# An antibody Fv against the YdaS antitoxin

The starting design was an antibody Fv modelled against YdaS, the antitoxin of the YdaST toxin-antitoxin system from Hephaestia caeni. It sat on a largely helical surface, reaching it through CDR-H2, a long CDR-H3 and part of the light chain.

Target sequence: MHLIATVPNEGARRLAWWIGQLGPDAYDAFAAAMGSHVSFVDRILAGEIVPAAHLAQRIGAVTSDFIDRRDWRRPAAGGWFDPVAPRDGSARCGRRAA

Starting Fv: VH: QVQLVQSGPEVKKPGASVKVSCKASGYTFTGYSISWVRQAPGQGLEWLGWIYSKAVILNYAQKFQGRVTMTTDTSTSTASMELRSLRSDDTAVYYCARLGFGNDLNDEDGTGLYLDPWGQGTLVTVSS VL: DIQMTQSPVSLSASVGDRVTITCRASQSISSFLNWYQQKPGRAPKLLIYYASRLATGGPSRFSGRGSETEFSLTISSLQPEDFATYYCQQDYNDPWTFGQGTKLEIK

Numbering runs sequentially along each chain, and binder residues are marked VH or VL. In CDR-H2, VH W50, Y52, V56 and I57 covered a patch around target W18, A29 and A33, while VH K54 formed a salt bridge with target D25. CDR-H3 stretched from target G35 to H54 and R58, where the light chain joined it.

All structures and effects on binding here are a model's predictions, and none was measured. Each variant was compared with the parent sequence, meaning the best design up to that point.

## CDR-H2 and the W18 patch

Once VH I57→T was introduced, the predicted interaction weakened. The isoleucine had rested against target W18 and A29, and the variant could not be placed with confidence. Threonine is shorter and carries a hydroxyl, so it plausibly covered this greasy patch less well.

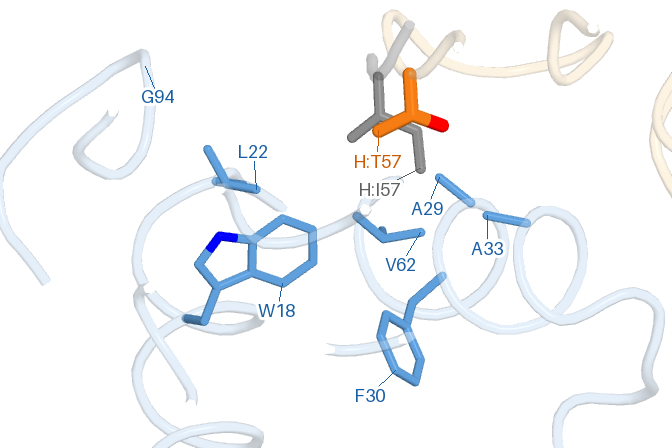
VH I57→T near target W18, A29 and V62, with the old side chain gray, the new one orange and target residues blue. Each close-up shows one of several predicted models, with close polar atoms joined by dashes; the discussion ignores those that don't recur across predictions.

The takeaway for VH I57→R was that modelled binding deteriorated, again without a reliable pose. Arginine has plenty of reach, but it brings a charge that is probably costly to shelter between target W18 and A29.

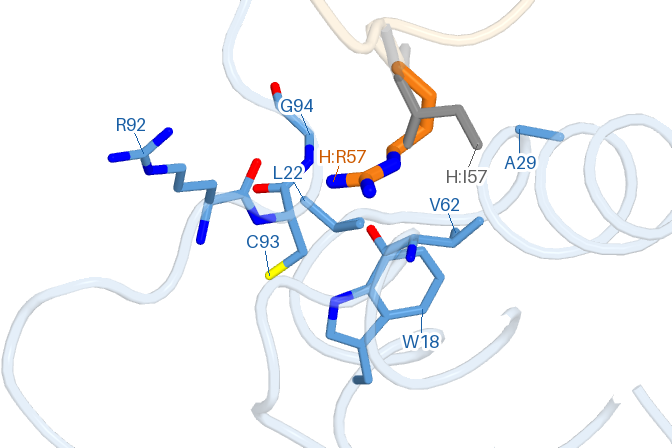
VH I57→R, overlaid on the parent's pose, near target W18, L22 and A29.

## Along CDR-H3

For the VH D109→Y variant, binding probably deteriorated. The aspartate had used its backbone to hydrogen-bond with target H54. Tyrosine could in principle do the same, so its bulky ring may have been the difficulty, though the model offered no trustworthy arrangement to check.

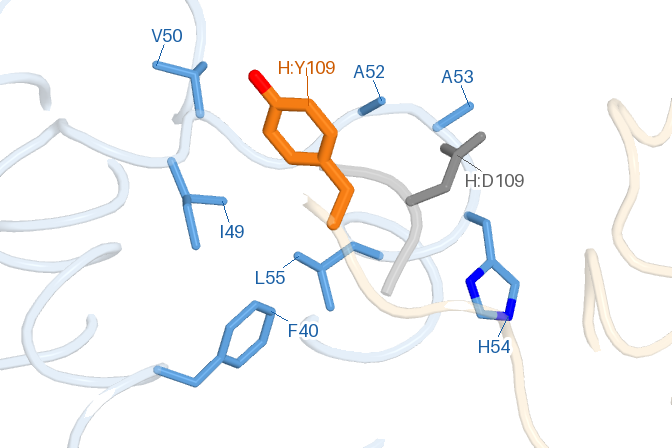
VH D109→Y near target F40, A52, H54 and L55.

With VH L105→P applied, binding was presumably reduced. The leucine had only grazed target S36 and H37, so there was little direct contact to lose. The variant's placement was uncertain, and proline may have restricted a backbone shape that the loop needed.

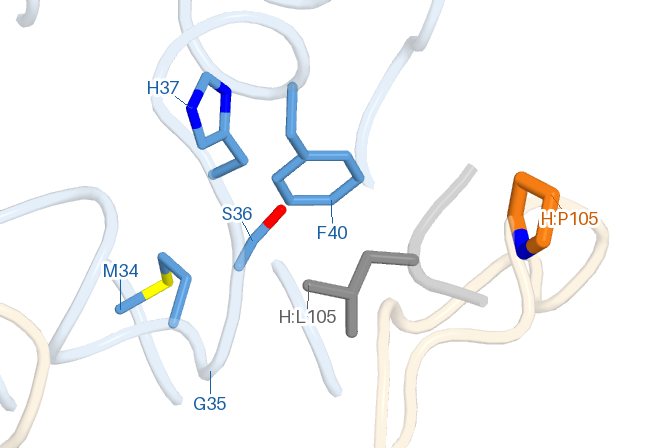
VH L105→P, overlaid on the parent's pose, beside target S36 and H37.

Once VH V56→P/L105→E/D107→E/D109→P went in, the computed interaction weakened and no dependable pose emerged. VH V56 had lain against target D25, A26 and A29, and VH D109 had bonded to target H54, while the other two positions made only light contact. Prolines could have disturbed both loops, but no single substitution can be blamed.

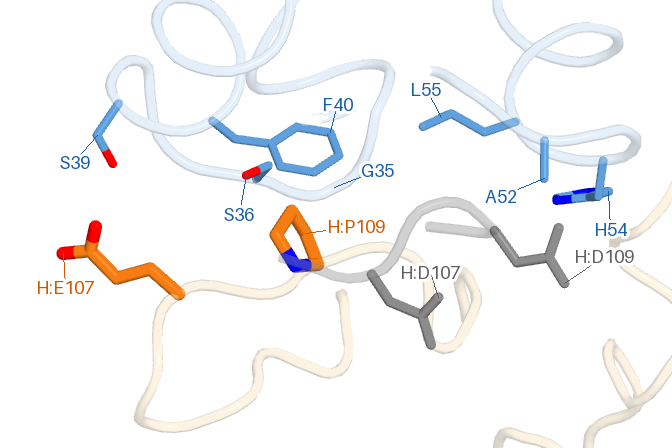
VH D109→P and D107→E, overlaid on the parent's pose, near target F40, H54 and L55.

The result for VH L105→D was poorer predicted binding, with the complex left poorly defined. Leucine's glancing contact with target S36 and H37 does not explain this. Since proline also fared badly, the leucine may have helped shape the loop itself.

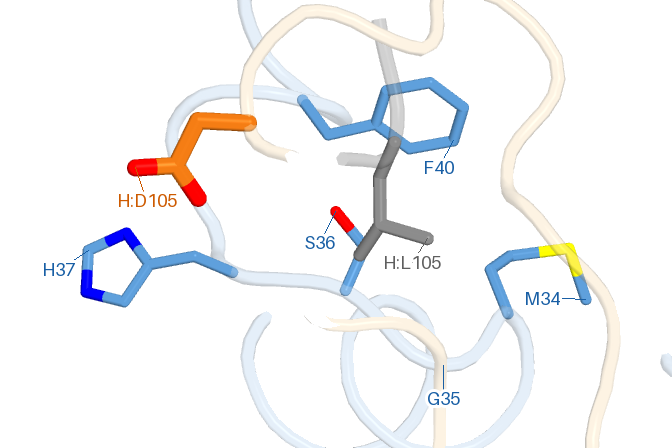
VH L105→D, overlaid on the parent's pose, near target S36, H37 and F40.

## Where the heavy-chain loops meet the target

For the VH I57→L/N103→E variant, binding probably improved. VH L57 kept the contacts with target W18 and A29 and also reached V62. VH E103 brushed target H37, where asparagine had made no steady contact, while VH V56 lost touch with target A26.

Leucine branches farther from the backbone than isoleucine, which may suit this patch, although the pair must share the credit. This became the parent sequence.

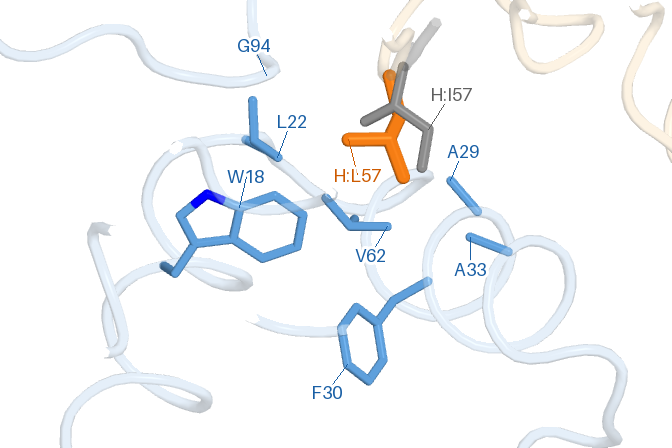
VH I57→L among target W18, A29 and V62.

With VH A55→P/T111→G applied, binding was expected to fall. VH P55 met target D25, A26 and A29, where alanine had no lasting contact. VH G111 gave up threonine's contact with target G35, kept the backbone bond to R58 and added one to M34.

However, the pose shifted. VH K54 and V56 no longer nestled against target D25, and VL Y92 lost its backbone bond to target H54. The new contacts apparently did not repay those losses.

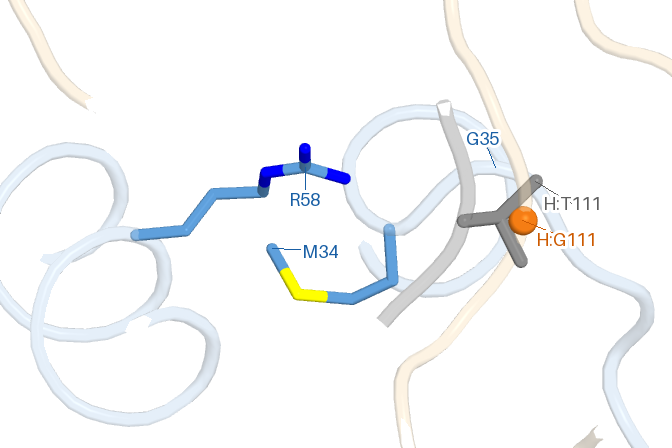
VH T111→G beside target M34, G35 and R58.

Once VH G31→Y/L57→Q/D109→Q/T111→S was introduced, the predicted interaction weakened sharply and the model could not settle on a pose. The original residues had contacted target A32 (faintly), the W18 patch, H54, and G35 and R58, respectively. A polar amide at VH 57 is one suspect, given the threonine and arginine results, but it was not tested alone.

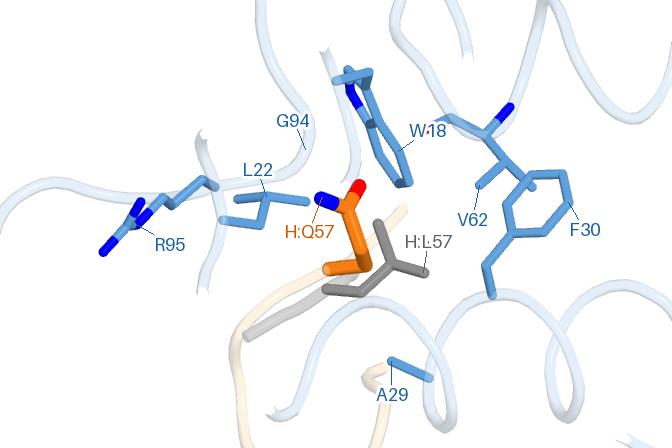
VH L57→Q, overlaid on the parent's pose, near target W18, A29 and V62.

## CDR-H3 around target A52

The takeaway for VH D107→R/D109→Q was that modelled binding held roughly steady. VH 107 stayed peripheral, now skimming target F40 and R43. VH Q109 traded the bond to target H54 for hydrogen bonds to the backbone of V50 and A52, and leaned on P51, A52 and L55.

Elsewhere, VH L105 gained a backbone bond to target R43, but VH E108 and T111 lost theirs to target A52 and R58. Gains and losses seem to have cancelled, and the parent sequence stayed.

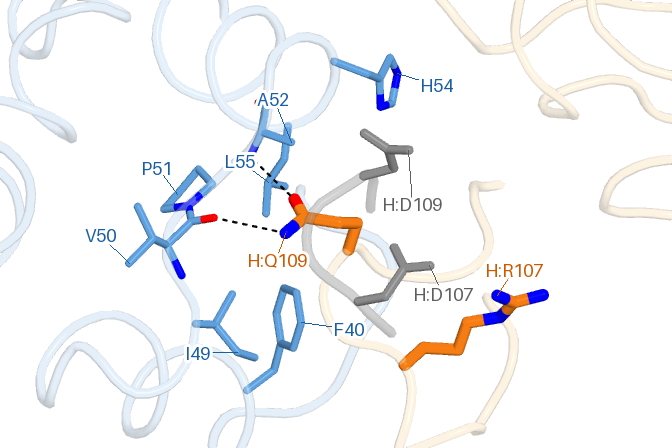
VH D109→Q and D107→R near target F40, V50, A52 and L55.

For the VH G102→D/D107→S/E108→D/T111→G variant, binding probably improved. VH D102 made no steady contact, and VH S107 only skimmed target F40 and L55. VH D108 and G111 preserved the backbone bonds to target A52 and R58, though the threonine's contact with G35 went.

Nearby, VH F101, E103 and D109 settled against target S36, H37 and A52, respectively. Smaller side chains may have let the loop sit closer, but glycine at VH 111 had also appeared in a losing pair, so its own value is unclear. All four substitutions were carried forward.

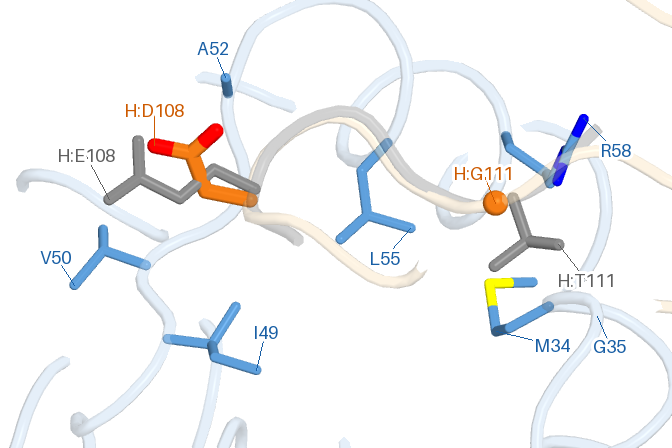
VH E108→D and T111→G near target G35, A52 and R58.

## The W18 patch, the H37 loop and the light-chain edge

With VH L57→I/E103→G applied, predicted binding was greatly reduced, and no convincing pose remained. The leucine had contacted target W18, A29 and V62, and the glutamate by now hydrogen-bonded to target H37. Glycine cannot offer that side-chain bond, and isoleucine had earlier fallen short of V62. Either change, or both, could account for the drop.

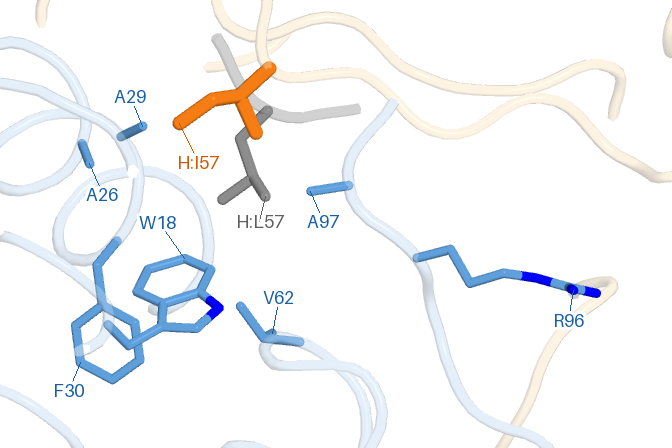
VH L57→I near target W18, A29 and V62.

Once VH Y52→D/F101→L/G112→D and VL Y92→R were introduced together, the computed interaction became much weaker, with no reliable placement. VH G112 had made no steady contact, but the others were aromatic contact residues. VH Y52 had covered target D28, A29 and A32, VH F101 had covered target G35 to H37, and VL Y92 had met target H54. Losing those broad rings together probably removed too much contact surface.

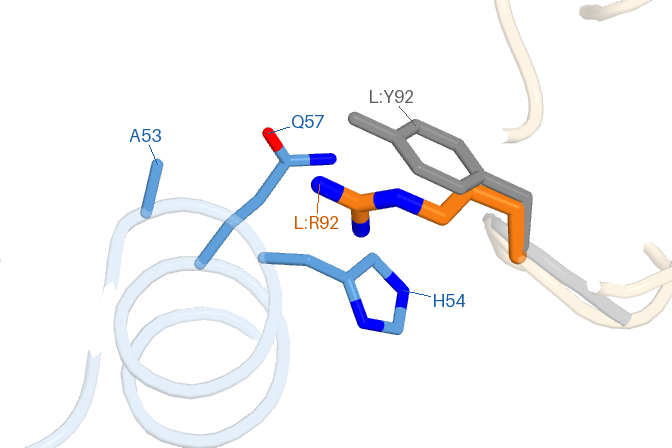
VL Y92→R, overlaid on the parent's pose, near target A53, H54 and Q57.

The verdict on VH V56→P/L57→Y/L113→I with VL N93→D was a large fall in expected binding. The old residues had engaged target L22 and D25, the W18 patch, G35 and R58, and Q57, respectively. Proline beside a bulky tyrosine may have distorted CDR-H2, but without a credible pose the cause stayed open.

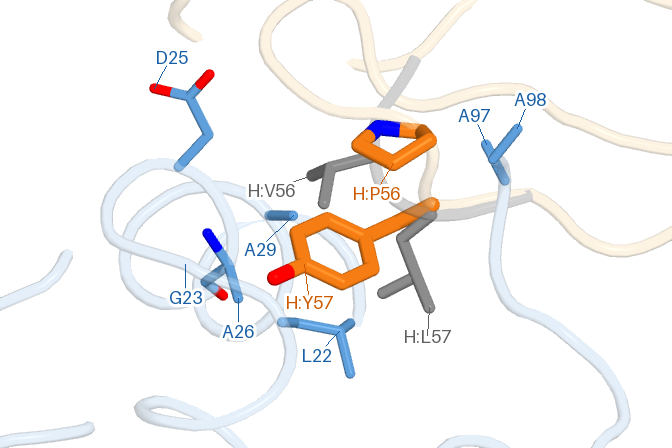
VH L57→Y and V56→P, overlaid on the parent's pose, near target L22, D25 and A29.

## CDR-L2 and the CDR-H3 contacts

For the VL R53→N variant, binding probably improved, although neither residue made steady contact with the target. The differences appeared in CDR-H3. VH D108 gained a salt bridge with target R43, VH D109 a hydrogen bond to target H54, and VH F101 a contact with target A32. Meanwhile, VH F101 left target H37, and VH E103 and N106 lost hydrogen bonds to target H37 and S36.

Removing a positive charge may help against an arginine-rich target, but the contacts do not show how the effect arose. This became the parent sequence.

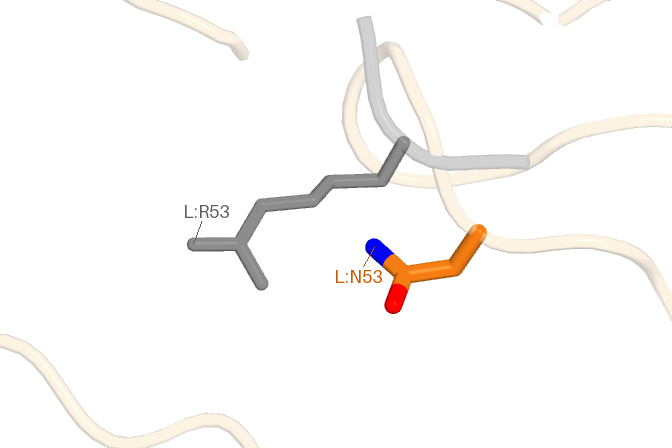
VL R53→N, with no target residue close enough to be drawn.

With VH F101→Y/E103→D/D109→P/G112→S applied, modelled binding was much reduced. VH Y101 kept target G35 and S36 but lost A32, and the shorter VH D103 no longer reached target H37. VH S112, like glycine, only grazed target G35.

VH P109 made just a faint contact with target H54, where aspartate had hydrogen-bonded to H54, L55 and R58. Proline lacks both a polar side chain and a backbone NH, making it a plausible contributor. The VH D108 salt bridge and the VL Y92 backbone bond also went, and VL D91 pairing with target R58 did not compensate.

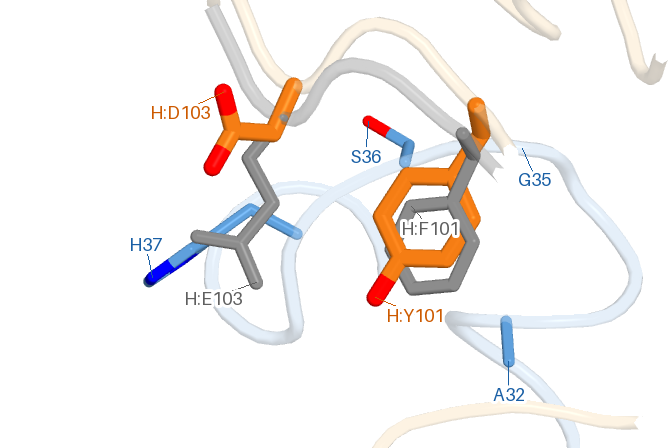
VH F101→Y and E103→D near target A32, G35, S36 and H37.

Once VH L113→I was introduced, the predicted interaction weakened. Isoleucine kept the contact with target G35 and added R58, but the pose moved. VH F101 and N106 gained contacts around target S36, H37 and F40, while VH V56 left target A26, VH F101 left target A32, and the VH D108 salt bridge broke. Branching next to the backbone may have nudged the loop into a less favorable seat.

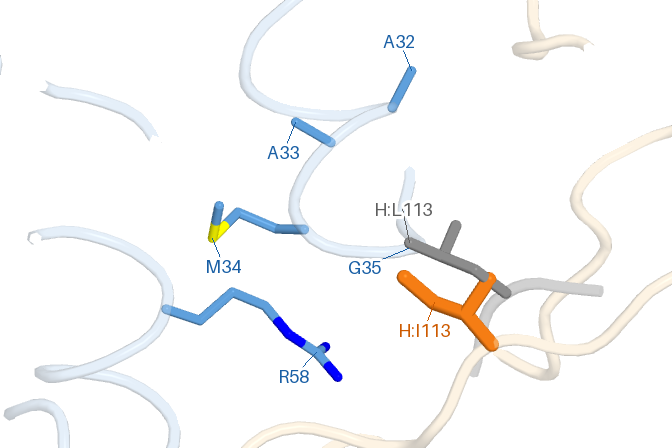
VH L113→I near target M34, G35 and R58.

## What this target asks of a binder

The best design carried VH I57→L/G102→D/N103→E/D107→S/E108→D/T111→G and VL R53→N. It was predicted to bind far better than the start, with moderate confidence in the modelled interface.

Final Fv: VH: QVQLVQSGPEVKKPGASVKVSCKASGYTFTGYSISWVRQAPGQGLEWLGWIYSKAVLLNYAQKFQGRVTMTTDTSTSTASMELRSLRSDDTAVYYCARLGFDEDLNSDDGGGLYLDPWGQGTLVTVSS VL: DIQMTQSPVSLSASVGDRVTITCRASQSISSFLNWYQQKPGRAPKLLIYYASNLATGGPSRFSGRGSETEFSLTISSLQPEDFATYYCQQDYNDPWTFGQGTKLEIK

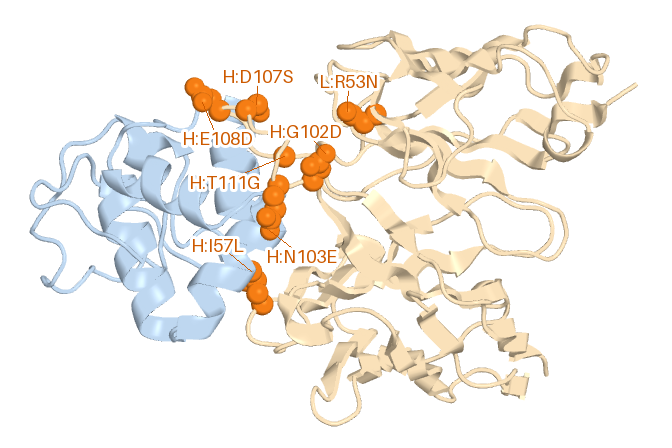
The whole final complex, with the target pale blue, the binder pale orange and side chains that differ from the start as orange spheres.

The predictions favor a mostly nonpolar CDR-H2 face, with leucine at VH 57 against target W18, A29 and V62. VH W50, Y52 and V56 extended that cover, and VH K54 paired with target D25. Aromatic rings also served at VH F101, over target G35 and S36, and at VL F32 and Y92, against target H54.

In CDR-H3, the favored design used acidic residues: VH E103 at target H37, VH D108 at target R43 and VH D109 at target H54. Glycine at VH 111 offered backbone bonds to target M34, S36 and R58, and neutral asparagine was preferred to arginine at VL 53.

The predictions argue for keeping leucine at VH 105 and 113, and for avoiding polar or charged residues at VH 57 and tyrosine at VH 109. Every variant that added a proline also did worse, though mostly alongside other substitutions. Extra contacts deserve caution when they shift the pose and cost established ones.